The starting design is a 121-residue nanobody, modelled with all three CDR loops against a phage tail assembly protein from Shinella (possibly just one domain of it).

Target: MATETIAFSRKVEYGDQTFTAITLREMEAGDYFDAAALVRENASRAELEAQVAAICADVPFALIRKLRPADIVKVSRWYDRQWEGEKSEGDGDDVEDPSTAGAAGQPS

Starting nanobody: QVQLVESGGGLVQAGGSLRLSCAASGFTSKVILMRWYRQAPGKEREWVAAIMTVRNPTYYADSVKGRFTISRDNAKNTVYLQMNSLKPEDTAVYYCNVFVLLEGGTFKNYWGQGTQVTVSA

A model of the two together, with the target as the first chain:
């Protein structure tokens, strides 16, 4: 199972623990569905991305909320990669993030 | 106004089948995801199946793969759950969920009231 580690630009304290990185496993469709169910009413895209990251890193969502903007950008880029170039059973599927499909036109 | 109307629940013996429906109406926002969840007595609500509205890919929880089929009627904005080979552990209240992208770029979940499915041994 592929993983990605995001090292934080500074230590993050949460409860009695100190975190310097998170390790994100590949997103599965269920992780996206679970994150979508957890977002607050009128949640931003950033909150949705953070909920997915918390699930895939097995850390509290509240910890993700303490990250520096530069580290949140890394999370956002990791999230976007979960939709691009994904191959599961041979050739890649045409799975795309439905929140951006058709609304922004086709990039590139 | 937004309305979700679930139907099709009931009592069935193990090995039987049921078809749930969820009629979604009143949406002026972009519907991006339609899902079924269930909540069994004493347990947390869990995801069962999903269909995305772009290209209609479908997804299933491992516990229902091969037995349940999610589908939608694009013309009527209705989502279905065909449940075959039902087991007593499938007993739960089944909830329809619609996830939308609002014009302001934020997300909103709408939930149905739920429909009871009871599978007897």
């Amino acid at each position: 199972m592929a993983t990605e580690t995001i090292a934080f630009s500074r230590k993050v304290e949460y409860g009695d623990q100190t975190f310097t990185a998170i390790t994100l496993r590949e997103m599965e469709a269920g992780d996206y569905f679970d994150a979508a169910a957890l977002v607050r009413e009128n949640a931003s895209r950033a909150e949705l991305e953070a909920q997915v990251a918390a699930i895939c890193a097995d850390v509290p969502f509240a910890l993700i909320r303490k990250l520096r903007p530069a580290d949140i950008v890394k999370v956002s880029r990791w999230y976007d990669r979960q939709w691009e170039g994904e191959k599961s059973e041979g050739d890649g599927d045409d799975v795309e993030d439905p929140s951006t499909a058709g609304a922004a036109g086709q990039p590139s | 106004q937004v309305q979700l109307v679930e139907s099709g629940g009931g009592l069935v013996q193990a090995g039987g089948s049921l078809r749930l429906s969820c009629a979604a109406s009143g949406f002026t926002s972009k519907v991006i995801l339609m899902r079924w969840y269930r909540q069994a007595p004493g347990k947390e609500r869990e995801w069962v199946a999903a269909i995305m509205t772009v290209r209609n890919p479908t997804y299933y929880a491992d516990s229902v793969k091969g037995r349940f089929t999610i589908s939608r009627d694009n013309a009527k904005n209705t989502v279905y759950l065909q449940m075959n080979s039902l087991k007593p552990e499938d007993t739960a209240v089944y909830y329809c969920n619609v996830f939308v992208l609002l014009e302001g770029g934020t997300f909103k979940n709408y939930w149905g009231q739920g429909t009871q499915v009871t599978v007897s041994a």

Every structure here is computed, and every statement about binding comes from a prediction, not a measurement. Numbering is sequential along each chain and follows no antibody scheme.

The nanobody gathers Leu33, Arg35, Trp47, Ala50, Met52 and Tyr59 around the target's helical Phe33. In CDR3, Phe99 lies on target Ala36, Val39 and Leu48, while Phe107 makes backbone hydrogen bonds with target Asn42 and Ala43. CDR1 and CDR2 also reach the target's tail near Pro98. This design is the first reference, and each candidate is built on and compared with the current reference.

The first candidate combines I32K, R55G and F99W. Ile32 rests on target Pro98 and Ser99, Arg55 grazes target Asp94 and Glu96, and Phe99 covers target Ala36, Val39 and Leu48. Predicted affinity falls relative to the reference. No reliable pose emerges, so there are no new contacts to show which replacement is responsible.

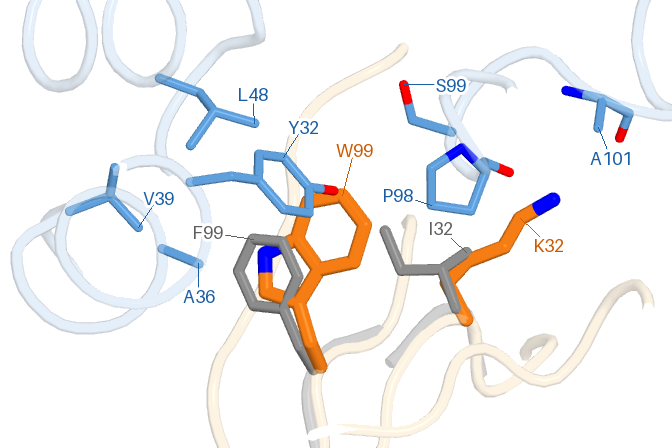
F99W and I32K laid onto the reference pose near target Ala36, Leu48 and Pro98, with old side chains gray, new ones orange and target residues blue. In every panel, a dashed line is a polar contact in that particular model; only those that persist from model to model count as bonds in the text.

Next come M52K, V54W and R55E. Met52 sits against target Tyr32, Phe33, Trp83 and Pro98, Val54 against Pro98 and Ala101, and Arg55 at the edge of Asp94 and Glu96. In silico, this looks like a downgrade. The model cannot place the variant with confidence. A lysine among aromatic rings and a glutamate beside acids are both plausible liabilities.

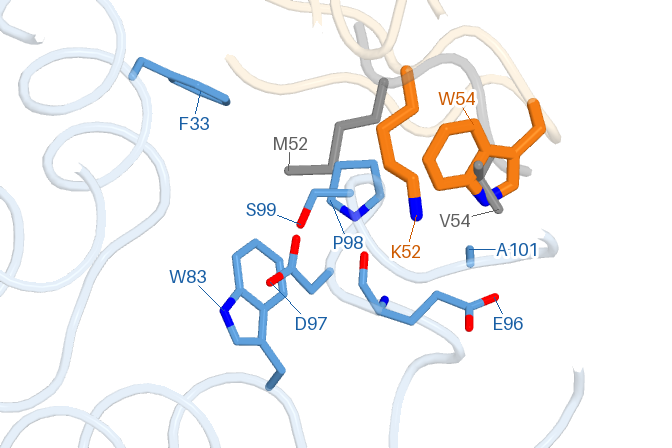
M52K and V54W overlaid on the reference pose, with target Phe33, Trp83 and Pro98.

L33I is tried alone, at a leucine that leans on target Phe33. Predicted affinity stands below that of the reference, and the pose becomes uncertain. Isoleucine keeps the size and hydrophobicity but branches nearer the backbone, which may fit poorly in this particular setting.

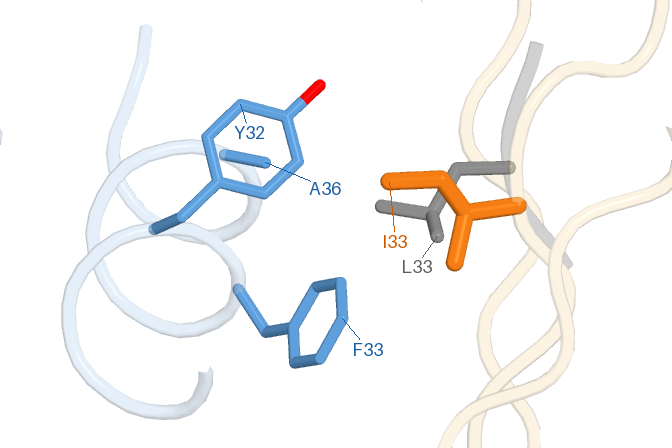
L33I beside target Tyr32, Phe33 and Ala36.

Another candidate joins V54P to R55G and F99W. Val54 touches target Pro98 and Ala101, Arg55 skims the acidic tail, and Phe99 meets target Ala36, Val39 and Leu48. The complex is predicted to bind less tightly than the reference, with no dependable pose. Adjacent proline and glycine could reshape CDR2, though this is not tested separately.

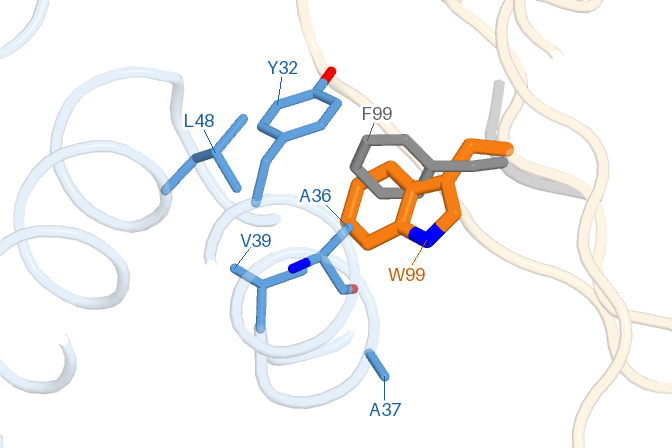
F99W laid onto the reference pose, facing target Tyr32, Ala36, Val39 and Leu48.

G105D adds a side chain at a CDR3 glycine that only brushes target Arg45. Predicted affinity rises. Asp105 forms a salt bridge with Arg45, and since this is the only replacement, the new charge pair is the likely reason. This candidate becomes the reference.

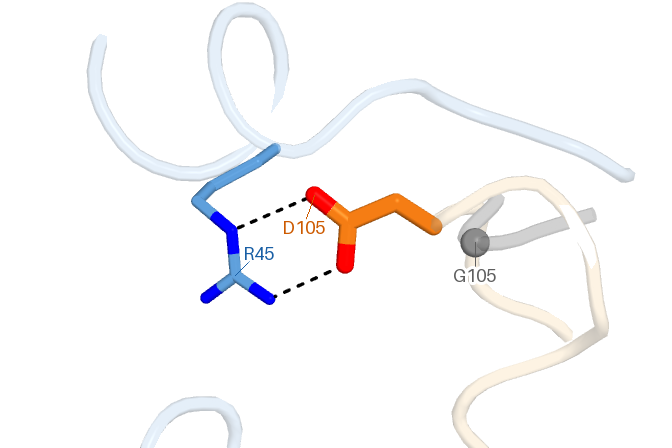
G105D next to target Arg45.

A50G removes a methyl group that lies against target Phe33. Checked in silico, it looks like a wash. Gly50 hardly reaches the ring, which suggests that the methyl contributes little. The reference keeps Ala50.

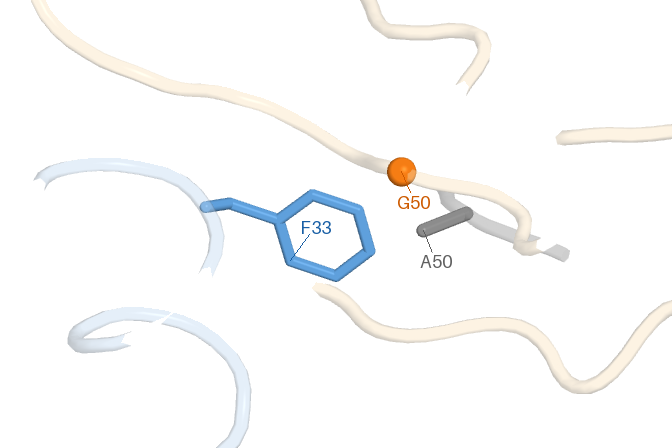
A50G next to target Phe33.

I32K and F99W return, now with V54I. In the reference, Ile32 touches target Pro98 and Ser99, Val54 touches Glu96, Pro98 and Ala101, and Phe99 touches Ala36 and Val39. Computed affinity stands above that of the reference, and all three replacements are carried forward.

The pose shifts. Lys32 forms salt bridges with target Asp93 and Glu96, Trp99 spans target Tyr32, Ala36 and Leu48, and Ile54 makes only glancing contacts, including target Trp83 and Glu86. Elsewhere, Arg55 settles on target Glu86, Asp105 gains a backbone hydrogen bond with Arg45, and Asn109 bonds to Glu41. The nanobody's Lys30 and Arg35 lose their hydrogen bonds to the target backbone, and Trp47 leaves Phe33. Charge pairing and a broader ring may both help, but neither is isolated. The first candidate also had I32K and F99W, so their effect seems to depend on what surrounds positions 54, 55 and 105.

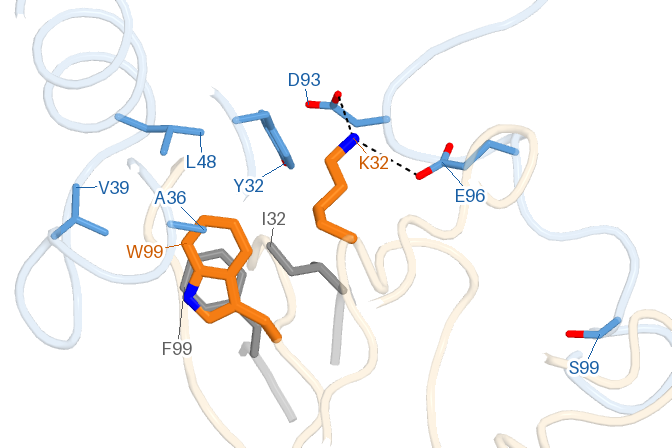
F99W and I32K with target Tyr32, Ala36, Leu48, Asp93 and Glu96.

The next set is S29A, K32D and I51N. Ser29 lightly touches target Glu96, Lys32 pairs with Asp93 and Glu96, and Ile51 grazes target Phe33. The modelled complex binds far less tightly than the reference, and no credible pose is found. Asp32 would face the acids that lysine attracted, while Asn51 might disturb the nanobody's own packing.

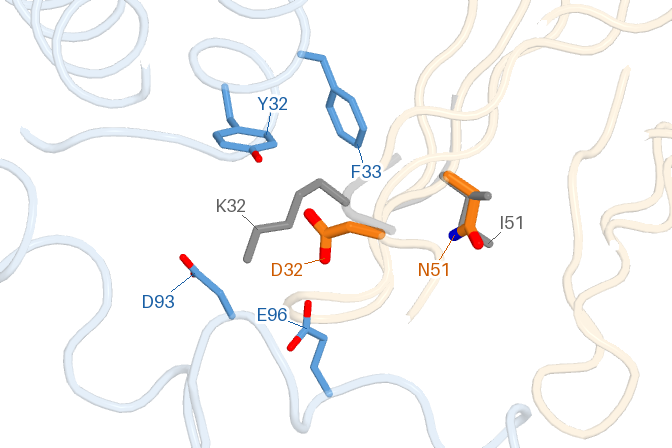
K32D and I51N overlaid on the reference pose, with target Phe33, Asp93 and Glu96.

T28Y, Y59F and W99R follow. Thr28 has no consistent partner, Tyr59 lies on target Gly30, Phe33 and Asp34 and hydrogen-bonds to the aspartate, and Trp99 covers target Tyr32, Ala36 and Leu48. Predicted affinity falls steeply, leaving the pose unresolved. The leading suspect is Arg99, which would put a charge on a largely nonpolar patch.

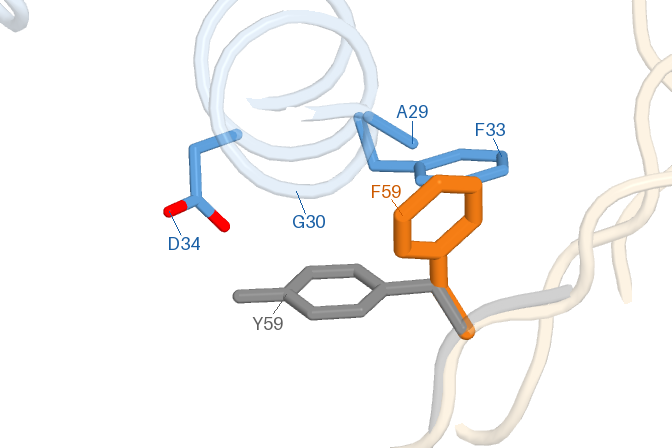
Y59F laid onto the reference pose, near target Gly30, Phe33 and Asp34.

G26D, R35M and P57V involve residues with little direct contact. Gly26 has no steady partner, Arg35 skims target Ala36 and Ala37, and Pro57 skims Ala29 and Phe33. The calculation shows a large downgrade, with no trustworthy pose. The old contacts do not explain it, although glycine and proline often set the shape of a loop.

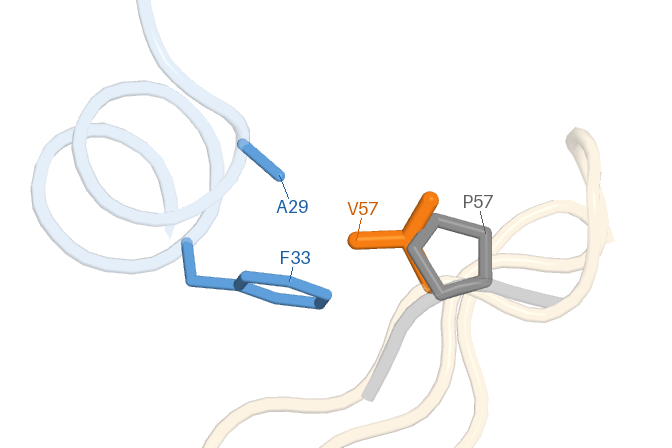
P57V overlaid on the reference pose, beside target Ala29 and Phe33.

K32E is tried with T58I and N109M. Lys32 pairs with target Asp93 and Glu96, Thr58 just reaches target Phe33, and Asn109 hydrogen-bonds to target Glu41 through backbone and side chain. Predicted affinity stands far below that of the reference, and the variant has no settled placement. As with K32D, an acid would face the acidic tail, and methionine cannot supply asparagine's side-chain hydrogen bond.

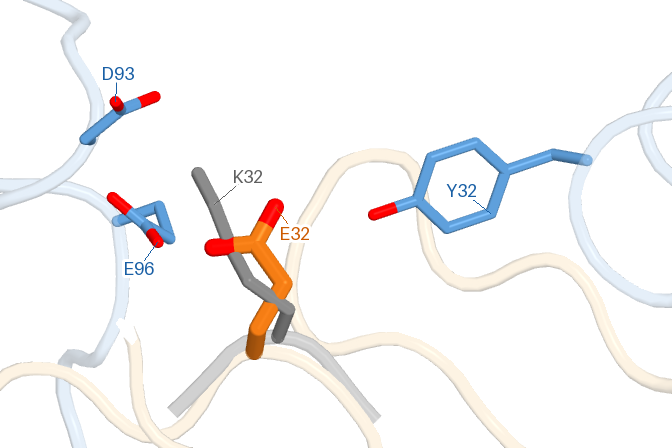
K32E laid onto the reference pose, with target Tyr32, Asp93 and Glu96.

Another candidate carries V31I, R35S and R55E. Val31 brushes target Glu96, and Arg35 brushes Ala36 and Ala37. Arg55 lies on target Glu86, bonds to its backbone and forms a salt bridge with Asp91. The complex is expected to bind much less tightly, and the model offers no firm pose. Repulsion at Glu55 is a reasonable explanation, though the loss of Arg35 could also matter.

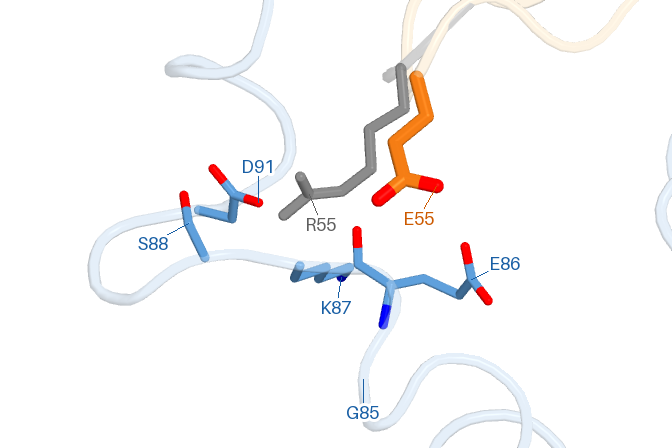
R55E overlaid on the reference pose, near target Gly85, Glu86 and Asp91.

T53V, Y59D and F107Y come next. Thr53 grazes target Glu96, and Tyr59 contacts target Gly30, Phe33 and Asp34. Phe107 bonds to the backbone of target Asn42 and Ala43 and rests on Ser44 and Leu48. Predicted affinity rises, and this candidate becomes the reference. Val53 has no lasting contact, Asp59 retains only Phe33, and Tyr107 repeats the phenylalanine's contacts. None of this accounts for the gain, but the hydrogen bond from Tyr59 to Asp34 appears dispensable.

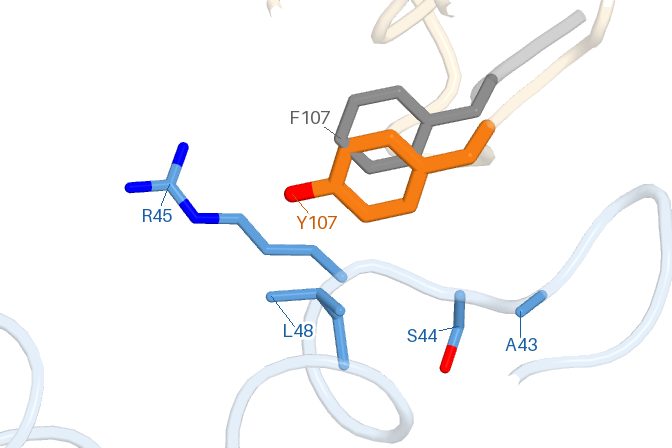
F107Y with target Ala43, Ser44, Arg45 and Leu48.

V31I is tested alone, at a valine that now has no regular target contact. In silico, it looks like a wash. The pose moves, but Ile31 also stays off the target, which probably explains the indifference. The reference is unchanged.

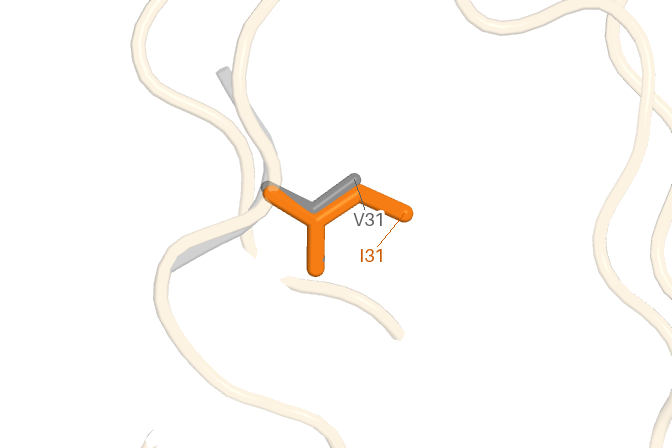
V31I with the old binder laid onto the new pose and no target residue close enough to draw.

V100A trims a CDR3 valine that likewise has no steady partner. Predicted affinity stands level with that of the reference. Ala100 makes no stable contact despite a shift in pose, so this side chain seems to matter little. Val100 is kept.

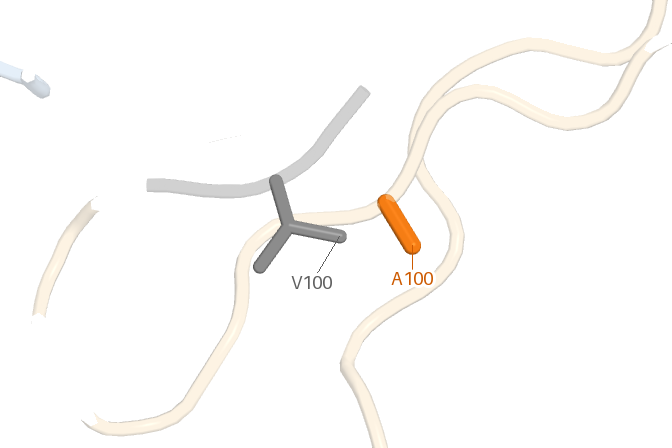
V100A, with no target residue near enough to be shown.

S29G is combined with V31I and L33I. Ser29 and Val31 make no consistent contact, while Leu33 lies against target Tyr32 and Phe33. The complex is predicted to bind more tightly, and the candidate becomes the reference. In the shifted pose, Gly29 grazes target Val95, Ile31 remains clear, Ile33 keeps both aromatic partners, and Asp105 loses some packing against target Arg45. The contacts give no clear cause, though glycine may let CDR1 settle differently. L33I alone lowered predicted affinity in the starting design, so its effect appears to depend on context.

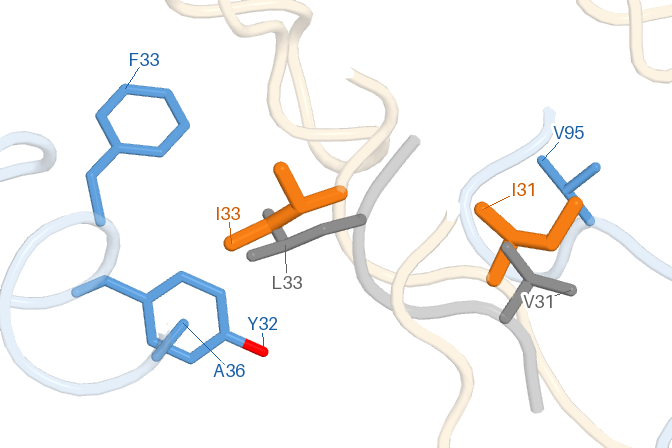
L33I and V31I with target Tyr32, Phe33, Ala36 and Val95.

R55N, D59N and Y107F are tried together. Arg55 bonds to the backbone of target Gly85 and Glu86 and forms a salt bridge with Glu86. Asp59 touches target Phe33, and Tyr107 bonds to the backbone of Asn42 and Ala43 while lying along Ser44, Arg45 and Leu48. Predicted affinity stays level, and the reference stands. Asn55 still hydrogen-bonds to Glu86, Asn59 keeps Phe33, and Phe107 loses only Arg45. As the pose shifts, the nanobody's Phe27 meets target Val95. A neutral hydrogen-bond donor may be enough at position 55, though gains and losses could be cancelling.

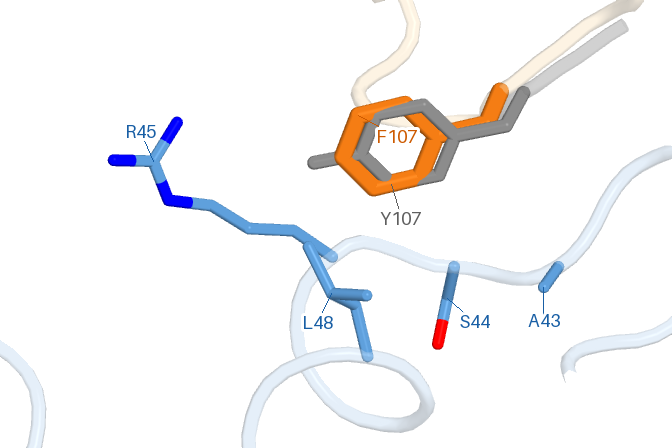
Y107F with target Ala43, Ser44, Arg45 and Leu48.

P57E, L101N and Y107W form another set. Pro57 rests on target Ala29, Leu101 just touches Arg45, and Tyr107 holds the stretch from Asn42 to Arg45 along with Leu48. The computed result is a large downgrade, without a convincing pose. Tryptophan may be too bulky where phenylalanine and tyrosine fit, and losing Pro57 may again unsettle CDR2.

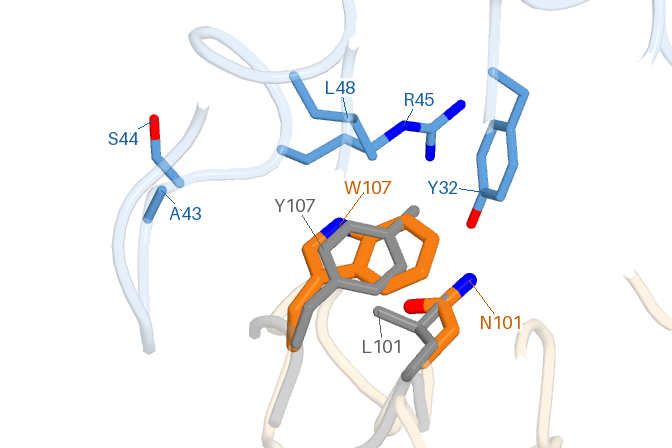
Y107W and L101N laid onto the reference pose, with target Ser44, Arg45 and Leu48.

The best design overall is the reference that emerged from S29G, V31I and L33I, which also carries I32K, T53V, V54I, Y59D, F99W, G105D and F107Y. Its modelled interface is confident, and it is predicted to bind far better than the start.

Final nanobody: QVQLVESGGGLVQAGGSLRLSCAASGFTGKIKIMRWYRQAPGKEREWVAAIMVIRNPTDYADSVKGRFTISRDNAKNTVYLQMNSLKPEDTAVYYCNVWVLLEGDTYKNYWGQGTQVTVSA

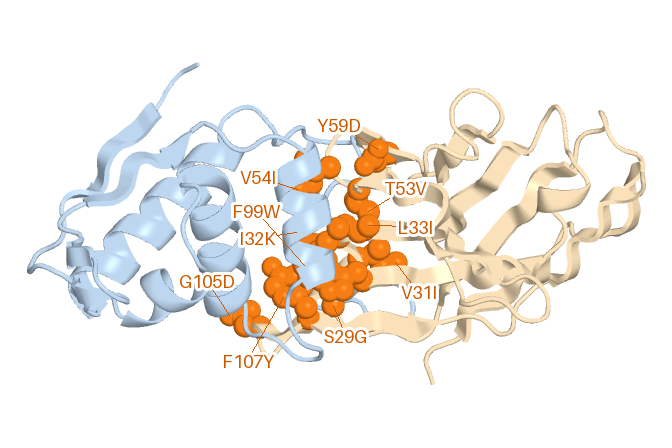
The final complex, with the target pale blue, the nanobody pale orange and side chains that differ from the start as orange spheres.

For this target, the predictions favor nonpolar cover over its helical surface. Nanobody Ile33 and Met52 meet target Tyr32 and Phe33, Met52 and Ile54 reach Trp83, Pro57 rests on Ala29, and Trp99 spans Tyr32, Ala36 and Leu48. Positions 50 and 59 border Phe33 and tolerate some variation. In CDR3, they favor tyrosine or phenylalanine at 107 with its backbone bonded to target Asn42 and Ala43, asparagine at 109 for Glu41, and aspartate at 105 for Arg45, the only gain traced to a single replacement.

Toward the target's acidic tail, the predictions favor arginine or asparagine at 55, facing Glu86. Lysine at 32 is retained too, although its salt bridges are not among the final contacts. They disfavor acids at 32 or 55, positive charge at 52 or 99, tryptophan at 107, and the loss of Arg35 or Pro57. Each of these warnings comes from candidates with several replacements, so none is established on its own.